# Side-chain changes in a minibinder against a Granulicella PilT domain protein

The binding site on the PilT protein domain protein from Granulicella mallensis mixes two kinds of chemistry. Nonpolar side chains lie among arginines and a lysine on a mostly helical surface, so a binder must fit greasy patches right beside charged groups that are costly to remove from water.

Target sequence: MTATSRFTVDTNILIYAVDRSDQAKHMIAEKIVRILIARRAKLPLQCLNEFYRATTRKRLLQPVEAEMIVRKYMLFTDIEAATPEDLLQAMSLHQQDNLQFFDSLLICSAIRTGCTILFSEDFQNGRTFGSLTVHNPFTMEDAELHLLLS

Starting 63-residue minibinder: MLRERFRGMSSEELLERAKRAVRSNGEGEDFDWLEALIDSLDEEEAEEFARPFNRYQRRVFGR

A model of the two together, with the target as the first chain:
Amino acid sequence: MTATSRFTVDTNILIYAVDRSDQAKHMIAEKIVRILIARRAKLPLQCLNEFYRATTRKRLLQPVEAEMIVRKYMLFTDIEAATPEDLLQAMSLHQQDNLQFFDSLLICSAIRTGCTILFSEDFQNGRTFGSLTVHNPFTMEDAELHLLLS
Amino acid sequence: MLRERFRGMSSEELLERAKRAVRSNGEGEDFDWLEALIDSLDEEEAEEFARPFNRYQRRVFGR
């Protein structure tokens, strides 16, 4: 039984944590990433790759600012790279469930690394993939989110 | 090299204070303090702080 690191996040959560243009989502995302760091939660390397590309492409962050944040996550979260097994499982999921491929890869990597919750706005809240439940933190009540993050 | 608000604290004192943020599950003033510390550190200082802090987290969370 693991006592820790039950949740992870998709890239958009990391982006909302630095993007103040939607203050409600920013506040929720910031809360989630604080707990991510406090617990040294699992964080897919894919999320950091996409974070750097998206924030610099959109000019939300200067490249050096984005790098500083990536380095912070590298030191203070438990980074997990996708494996060949994740790729095989992701291709199967992509073909069966009509998901975008990189979403499938994220889901499979989260399952393999022992996560039971993925925070993402891109899925129906409560959708399950094996042992993983996807939650949209931006559409749930604060009390429900607090319980999931406890 | 530490910022003004961390002046006079040993590495051991910084670590003990930082553990409070883990116990508070990332909430409140204890995490605000940890975040300020992390954001004030250069790369070398951050790595030096991270090692014992990560070791503590691994012990607490059973990794």

All structures and outcomes here are computational predictions, not laboratory measurements. Every mutation is in the binder, and each mutant is built from and compared with the best design so far.

## Helix 3 and the target's basic residues

The first mutant is Asn25→Glu + Glu35→His + Glu47→Leu. In the starting binder, loop residue Asn25 hydrogen-bonds to target Arg39 and the backbone of target Leu149. Glu35, in helix 3, forms salt bridges with target Arg34 and Lys72, while Glu47, in helix 4, rests against target Leu75. Predicted binding is reduced, and the starting design stays. Leu47 still meets target Leu75, but Glu25 has no stable partner. His35 lies against target Arg34 and Ile37 and hydrogen-bonds to that arginine's backbone. The salt bridges from position 35 are gone, as is the one from binder Asp32 to target Arg34, so poorer charge pairing is a plausible cause.

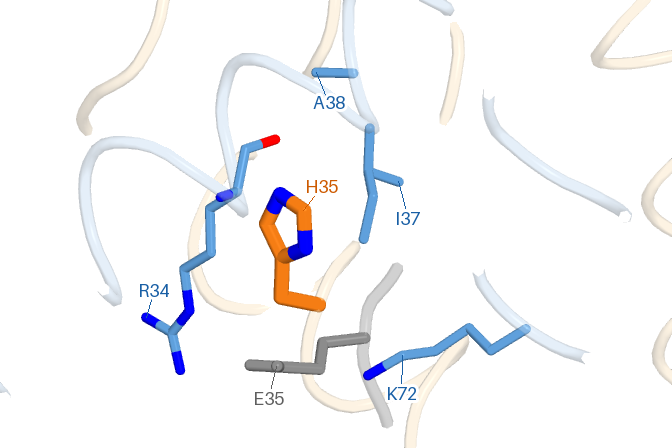
Glu35→His beside target Arg34, Ile37, Ala38 and Lys72, with the old side chain in gray, the new one in orange and target residues in blue. Only one of the repeated predictions is pictured each time, with dashes for its possible hydrogen bonds; the description keeps to bonds found in a majority of the models.

Glu35→Asp + Asp39→Ser + Glu43→Leu changes acids that form salt bridges: Glu35 with target Arg34 and Lys72, Asp39 in helix 3 with target Lys72, and Glu43 in helix 4 with target Arg71. Predicted binding is improved, and all three mutations are carried forward. Asp35 keeps the bridge to target Arg34, despite lying near the like charge of target Glu30. Ser39 only grazes target Lys72, whereas Leu43 settles against target Met68 and Arg71. Binder Leu34 now meets target Ala38, and the backbone of binder Ile38 hydrogen-bonds to target Lys72, although binder Asn25 loses its hydrogen bonds. Added nonpolar contact may outweigh the lost polar interactions, but no single mutation can be credited.

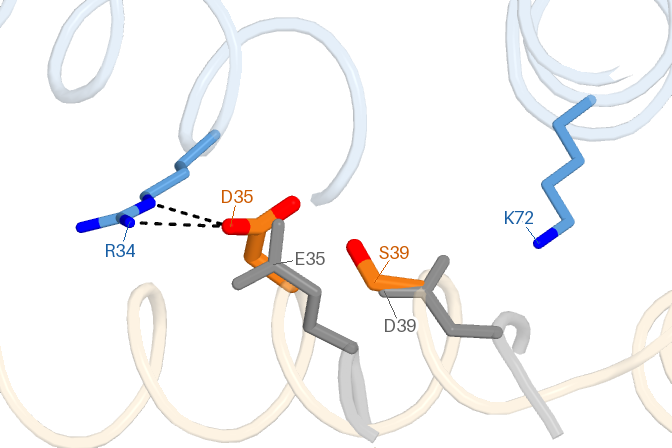
Glu35→Asp and Asp39→Ser with target Arg34 and Lys72.

Next comes Leu34→Trp + Ile38→Val + Leu41→Arg. In helix 3, Leu34 touches target Ala38 and Ile38 touches target Phe76, while the backbones of Ile38 and loop residue Leu41 hydrogen-bond to target Lys72. This combination greatly reduces predicted binding and is set aside. The binder shifts, placing Trp34 against target Ile37 and leaving Val38 and Arg41 in only faint contact with target Lys72 and Met68, respectively. Binder Leu43 also loses target Met68. The altered side-chain sizes may unseat helix 3, and an added positive charge may suit this basic surface poorly.

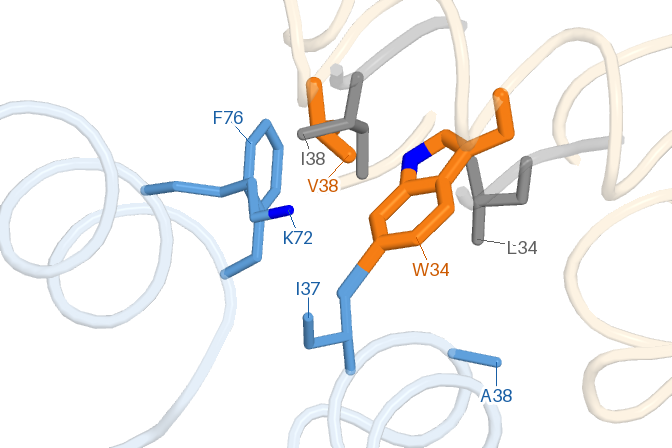
Leu34→Trp and Ile38→Val with target Ile37, Ala38, Lys72 and Phe76.

The single mutation Phe31→Leu replaces a helix 3 ring that lies against target Ile35 and Ala38. With it, predicted binding is improved, and the leucine is kept. Leu31 retains target Ile35 and touches target Arg34 instead of Ala38. A smaller, branched hydrophobic group probably fits better beside the isoleucine and the arginine's hydrocarbon stem.

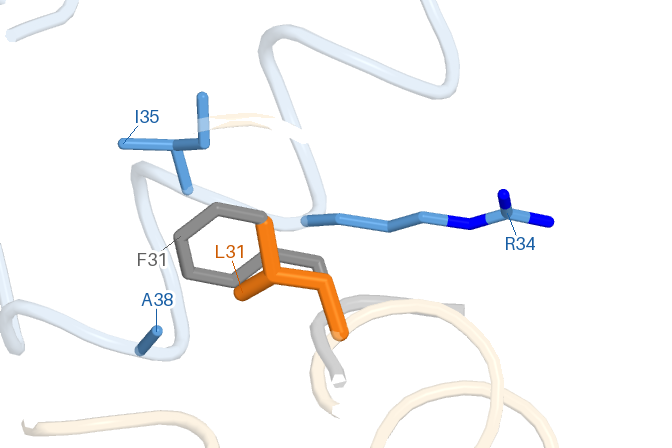
Phe31→Leu with target Arg34, Ile35 and Ala38.

In Ser11→Asp + Leu14→Lys + Asp32→Glu, the first two positions lie in helix 2 and make no lasting target contact, while Asp32 in helix 3 forms a salt bridge with target Arg34. Predicted binding is improved, making this the best design so far. Asp11 and Lys14 still have no steady partner, and Glu32 lies against target Arg34 without the salt bridge. These contacts do not explain the gain.

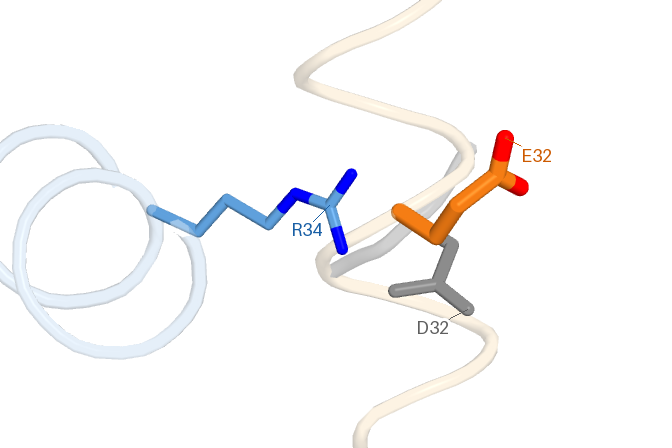
Asp32→Glu with target Arg34.

## Helix 3 and its flanking loops

Asn25→Ile + Glu32→Leu + Leu41→Ser alters helix 3 and the loop on either side. Asn25 now only brushes target His146 and Ser150, Glu32 touches target Arg34, and the Leu41 backbone bonds to target Lys72. Predicted binding is greatly reduced, and the mutant is dropped. It cannot be placed reliably on the target, so its contacts are unknown. Removing an acid beside the arginine, or a leucine that may support the loop, could contribute.

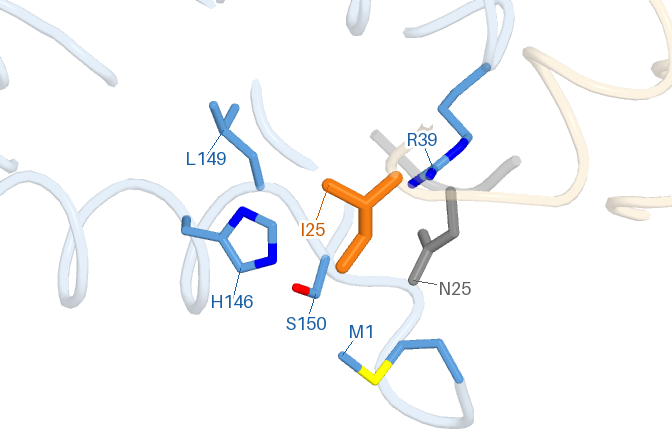
Asn25→Ile with target Arg39, His146, Leu149 and Ser150.

Asp35→Glu + Leu41→Phe + Phe61→Arg changes the acid paired with target Arg34, the loop residue bonded to target Lys72, and a helix 4 ring resting on target Arg39. The result is a large reduction in predicted binding, and nothing is retained. Phe41 preserves the backbone bond. Glu35 remains near target Glu30 and Arg34 but forms no salt bridge, and Arg61 scarcely reaches target Arg39. Binder Leu31, Glu32 and Leu43 also lose contacts, although binder Ile38 gains target Ile37. The missing bridge and the pairing of arginine with arginine are both plausible costs.

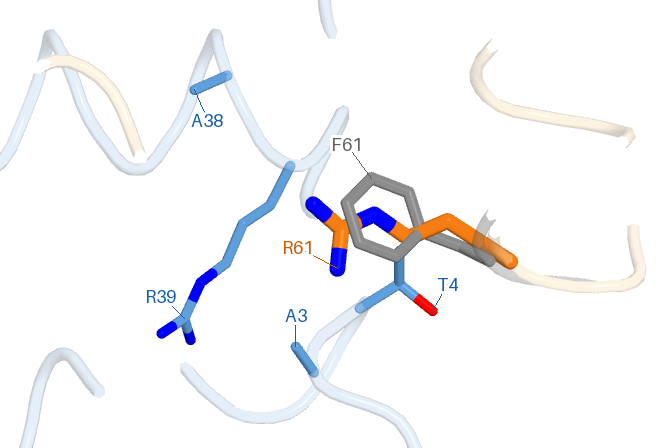
Phe61→Arg with target Ala3, Thr4, Ala38 and Arg39.

## Helix 4, its neighbors and the nonpolar patch

Ala21→Leu + Ser39→Tyr + Ala50→Thr enlarges three small residues. Ala21 in helix 2 lightly touches target Ala38, Ser39 grazes target Lys72, and Ala50 in helix 4 sits against target Leu75 and Phe76. Predicted binding is sharply reduced, so the small residues stay. No dependable bound arrangement emerges. Crowding is a reasonable inference, though it could arise at any of these positions.

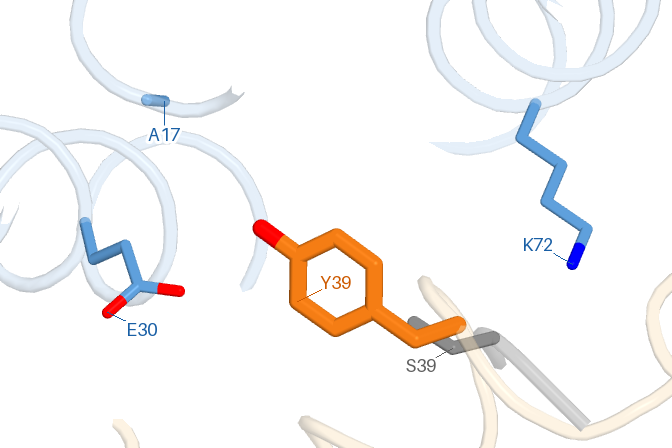
Ser39→Tyr with target Ala17, Glu30 and Lys72.

In Leu34→Asp + Asn54→Met + Arg63→Ser, the outgoing leucine touches target Ala38. Asn54 in helix 4 hydrogen-bonds to target Arg40 and the backbone of target Leu75, and the terminal Arg63 bonds to the backbones of target Arg39 and Arg40. Here predicted binding is greatly reduced, and the mutations are discarded. The binder's placement becomes uncertain. Methionine lacks asparagine's amide, serine lacks arginine's reach, and aspartate puts a charge at a nonpolar contact, so each may share in the loss.

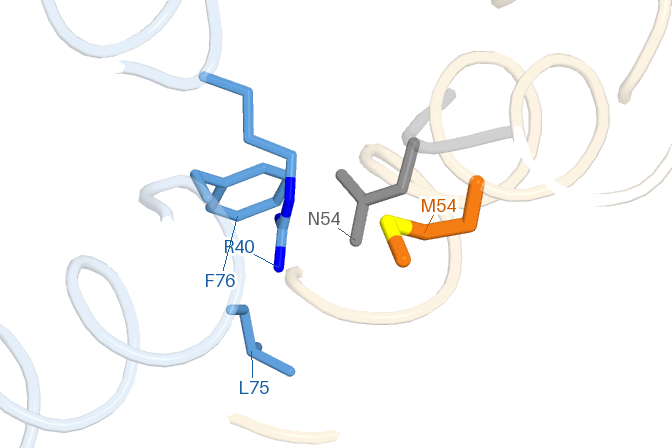
Asn54→Met with target Arg40, Leu75 and Phe76, the mutant superimposed on the earlier design's pose.

Leu31→Glu + Ala50→Val + Gln57→Arg involves both interface helices. Leu31 touches target Arg34 and Ile35, Ala50 meets target Leu75 and Phe76, and Gln57 in helix 4 hydrogen-bonds to the backbones of target Ile37 and Ala38. The mutant shows much reduced predicted binding and is not kept. Glu31 loses target Ile35, while Val50 retains the alanine's partners. Arg57 bonds to the backbones of target Ile37 and Phe76 but presses against the like-charged target Arg40, which loses its hydrogen bond to binder Asn54. Repulsion, lost nonpolar contact and added bulk at position 50 may all matter.

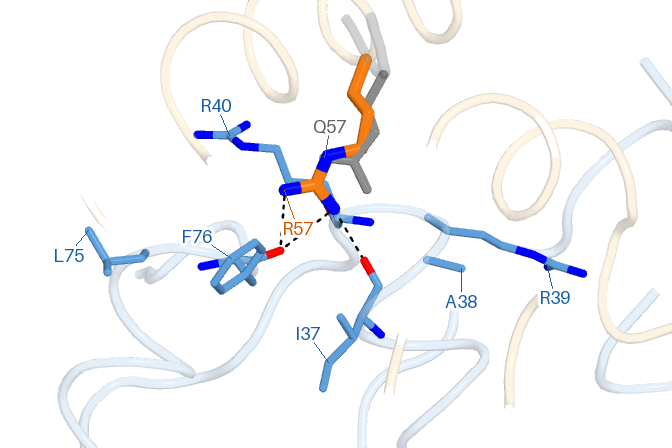
Gln57→Arg with target Ile37, Ala38, Arg40 and Phe76.

Glu32→Gln + Leu41→Asn + Phe53→Met replaces the acid beside target Arg34, the loop residue bonded to target Lys72, and a helix 4 ring that meets target Phe76. Predicted binding is strongly reduced, and the best design so far stands. The modelled complex is too uncertain to supply contacts. Flexible methionine may be a poor substitute for ring-to-ring packing, but its effect cannot be separated from the other changes.

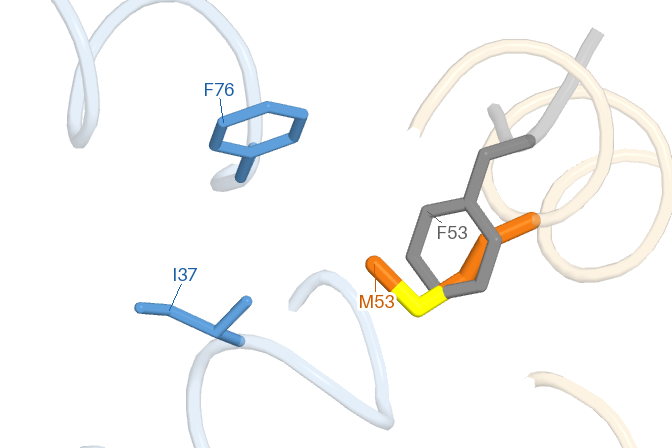
Phe53→Met with target Ile37 and Phe76.

With Asp35→Ser + Leu41→Lys + Leu43→Glu, the contacts concerned are, respectively, the salt bridge to target Arg34, the backbone bond to target Lys72, and the packing against target Met68 and Arg71. Predicted binding is greatly reduced, and none of the mutations advances. The mutant has no trustworthy position on the target. Although Glu43 pairs with target Arg71 in the starting design, restoring it may sacrifice useful nonpolar contact. Ser35 also cannot form a salt bridge, and Lys41 may repel nearby basic residues.

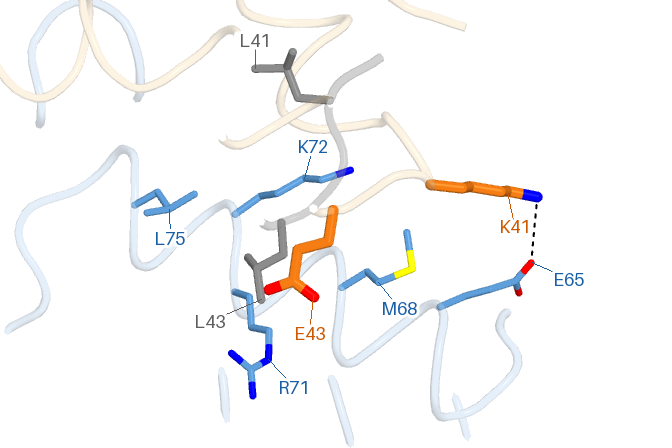
Leu43→Glu and Leu41→Lys with target Glu65, Met68, Arg71, Lys72 and Leu75.

Ala50→Leu changes only the methyl side chain facing target Leu75 and Phe76. Predicted binding is reduced by a wide margin, and alanine stays. The binder no longer adopts a convincing bound position. Helix 4 probably approaches this patch too closely to admit a larger side chain, even a hydrophobic one, which also fits the mutants containing Thr50 and Val50.

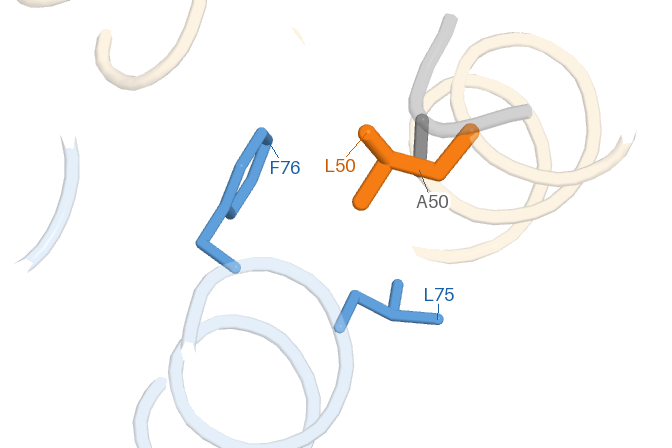
Ala50→Leu with target Leu75 and Phe76.

## The rim and center of the interface

Asn25→Phe puts a ring at the loop position that brushes target His146 and Ser150. Predicted binding is essentially unchanged, and asparagine is retained. Phe25 makes only glancing contact with target Arg39 and His146, suggesting that too little of either side chain is buried to matter.

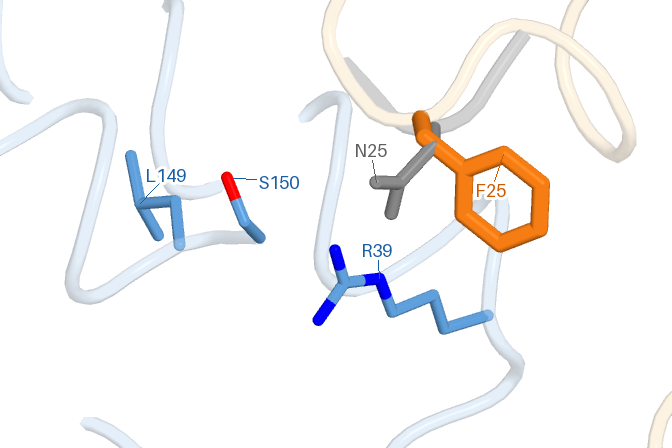
Asn25→Phe with target Arg39, Leu149 and Ser150.

Ala50→Met + Gln57→Asp + Arg63→Trp runs along helix 4 to the chain's end. Ala50 faces target Leu75 and Phe76, while Gln57 and Arg63 hydrogen-bond to the target backbone from Ile37 through Arg40. These changes greatly reduce predicted binding and are not adopted. No reliable interface is available to inspect. Methionine may crowd the patch as leucine appears to, and the other replacements are unlikely to reproduce the backbone bonds.

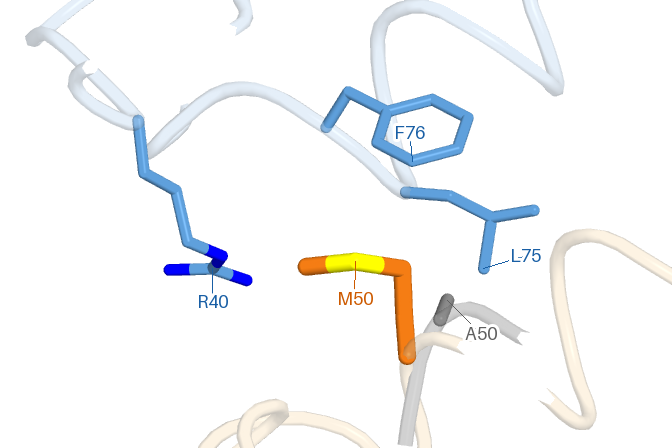
Ala50→Met with target Arg40, Leu75 and Phe76.

In Leu31→Glu + Ile38→Leu + Phe61→Tyr, the outgoing Leu31 touches target Arg34 and Ile35. Ile38 meets target Phe76 and bonds through its backbone to target Lys72, and Phe61 rests on target Arg39. Predicted binding is greatly reduced, and the mutant is set aside. The binder moves, with Glu31 forming a salt bridge to target Arg20 and a hydrogen bond to target His26. Leu38 keeps the backbone bond but lies against target Lys72 and Tyr73 instead of Phe76, and Tyr61 touches target Thr4 and Arg39. Binder Leu34 loses target Ala38, and binder Asp35 loses its bridge to target Arg34. The new polar contacts apparently do not compensate for displacing helix 3.

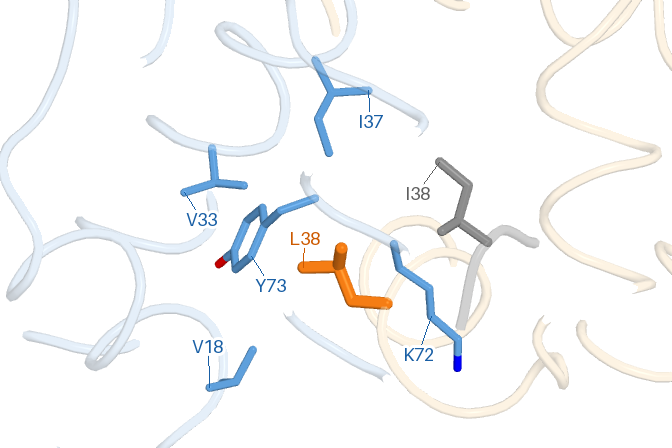
Ile38→Leu with target Val18, Val33, Ile37, Lys72 and Tyr73, the earlier binder superimposed on the new pose.

## The complete interface

The best design overall carries Ser11→Asp + Leu14→Lys + Phe31→Leu + Asp32→Glu + Glu35→Asp + Asp39→Ser + Glu43→Leu. Its predicted binding is greatly improved over the start, and its interface is modelled with confidence.

Final sequence: MLRERFRGMSDEEKLERAKRAVRSNGEGEDLEWLDALISSLDLEEAEEFARPFNRYQRRVFGR

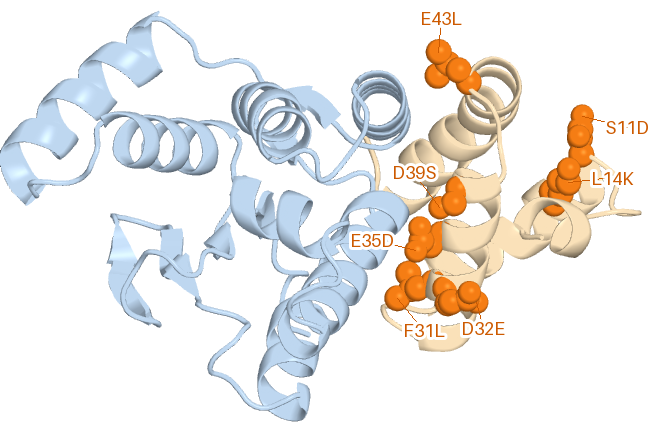
The final complex, with the target in pale blue, the binder in pale orange and side chains that differ from the start as orange spheres.

The predictions favor a closely fitted nonpolar center. Binder Ile38, Phe49, Ala50 and Phe53 gather around target Phe76, while binder Glu47 and Ala50 meet target Leu75. Single mutations give the clearest guidance: position 50 should stay small, and leucine is preferred to phenylalanine at position 31. Combined mutations support leucines at binder positions 34 and 43, facing target Ala38 and the target Met68–Arg71 surface, and a short acid at position 35 to pair with target Arg34.

Toward the binder's C-terminus, the favored design keeps the amides of Asn54 and Gln57 and the long polar side chain of Arg63 for hydrogen bonds, mostly to the target backbone, with the Phe61 ring against target Arg39. Binder Leu41 is also worth keeping, since every replacement accompanies a large reduction in predicted binding, although none is tested alone. The predictions argue against extra bulk at binder position 50 and, less directly, against charges at the binder's nonpolar contacts or new positive side chains beside the target's arginines and lysine.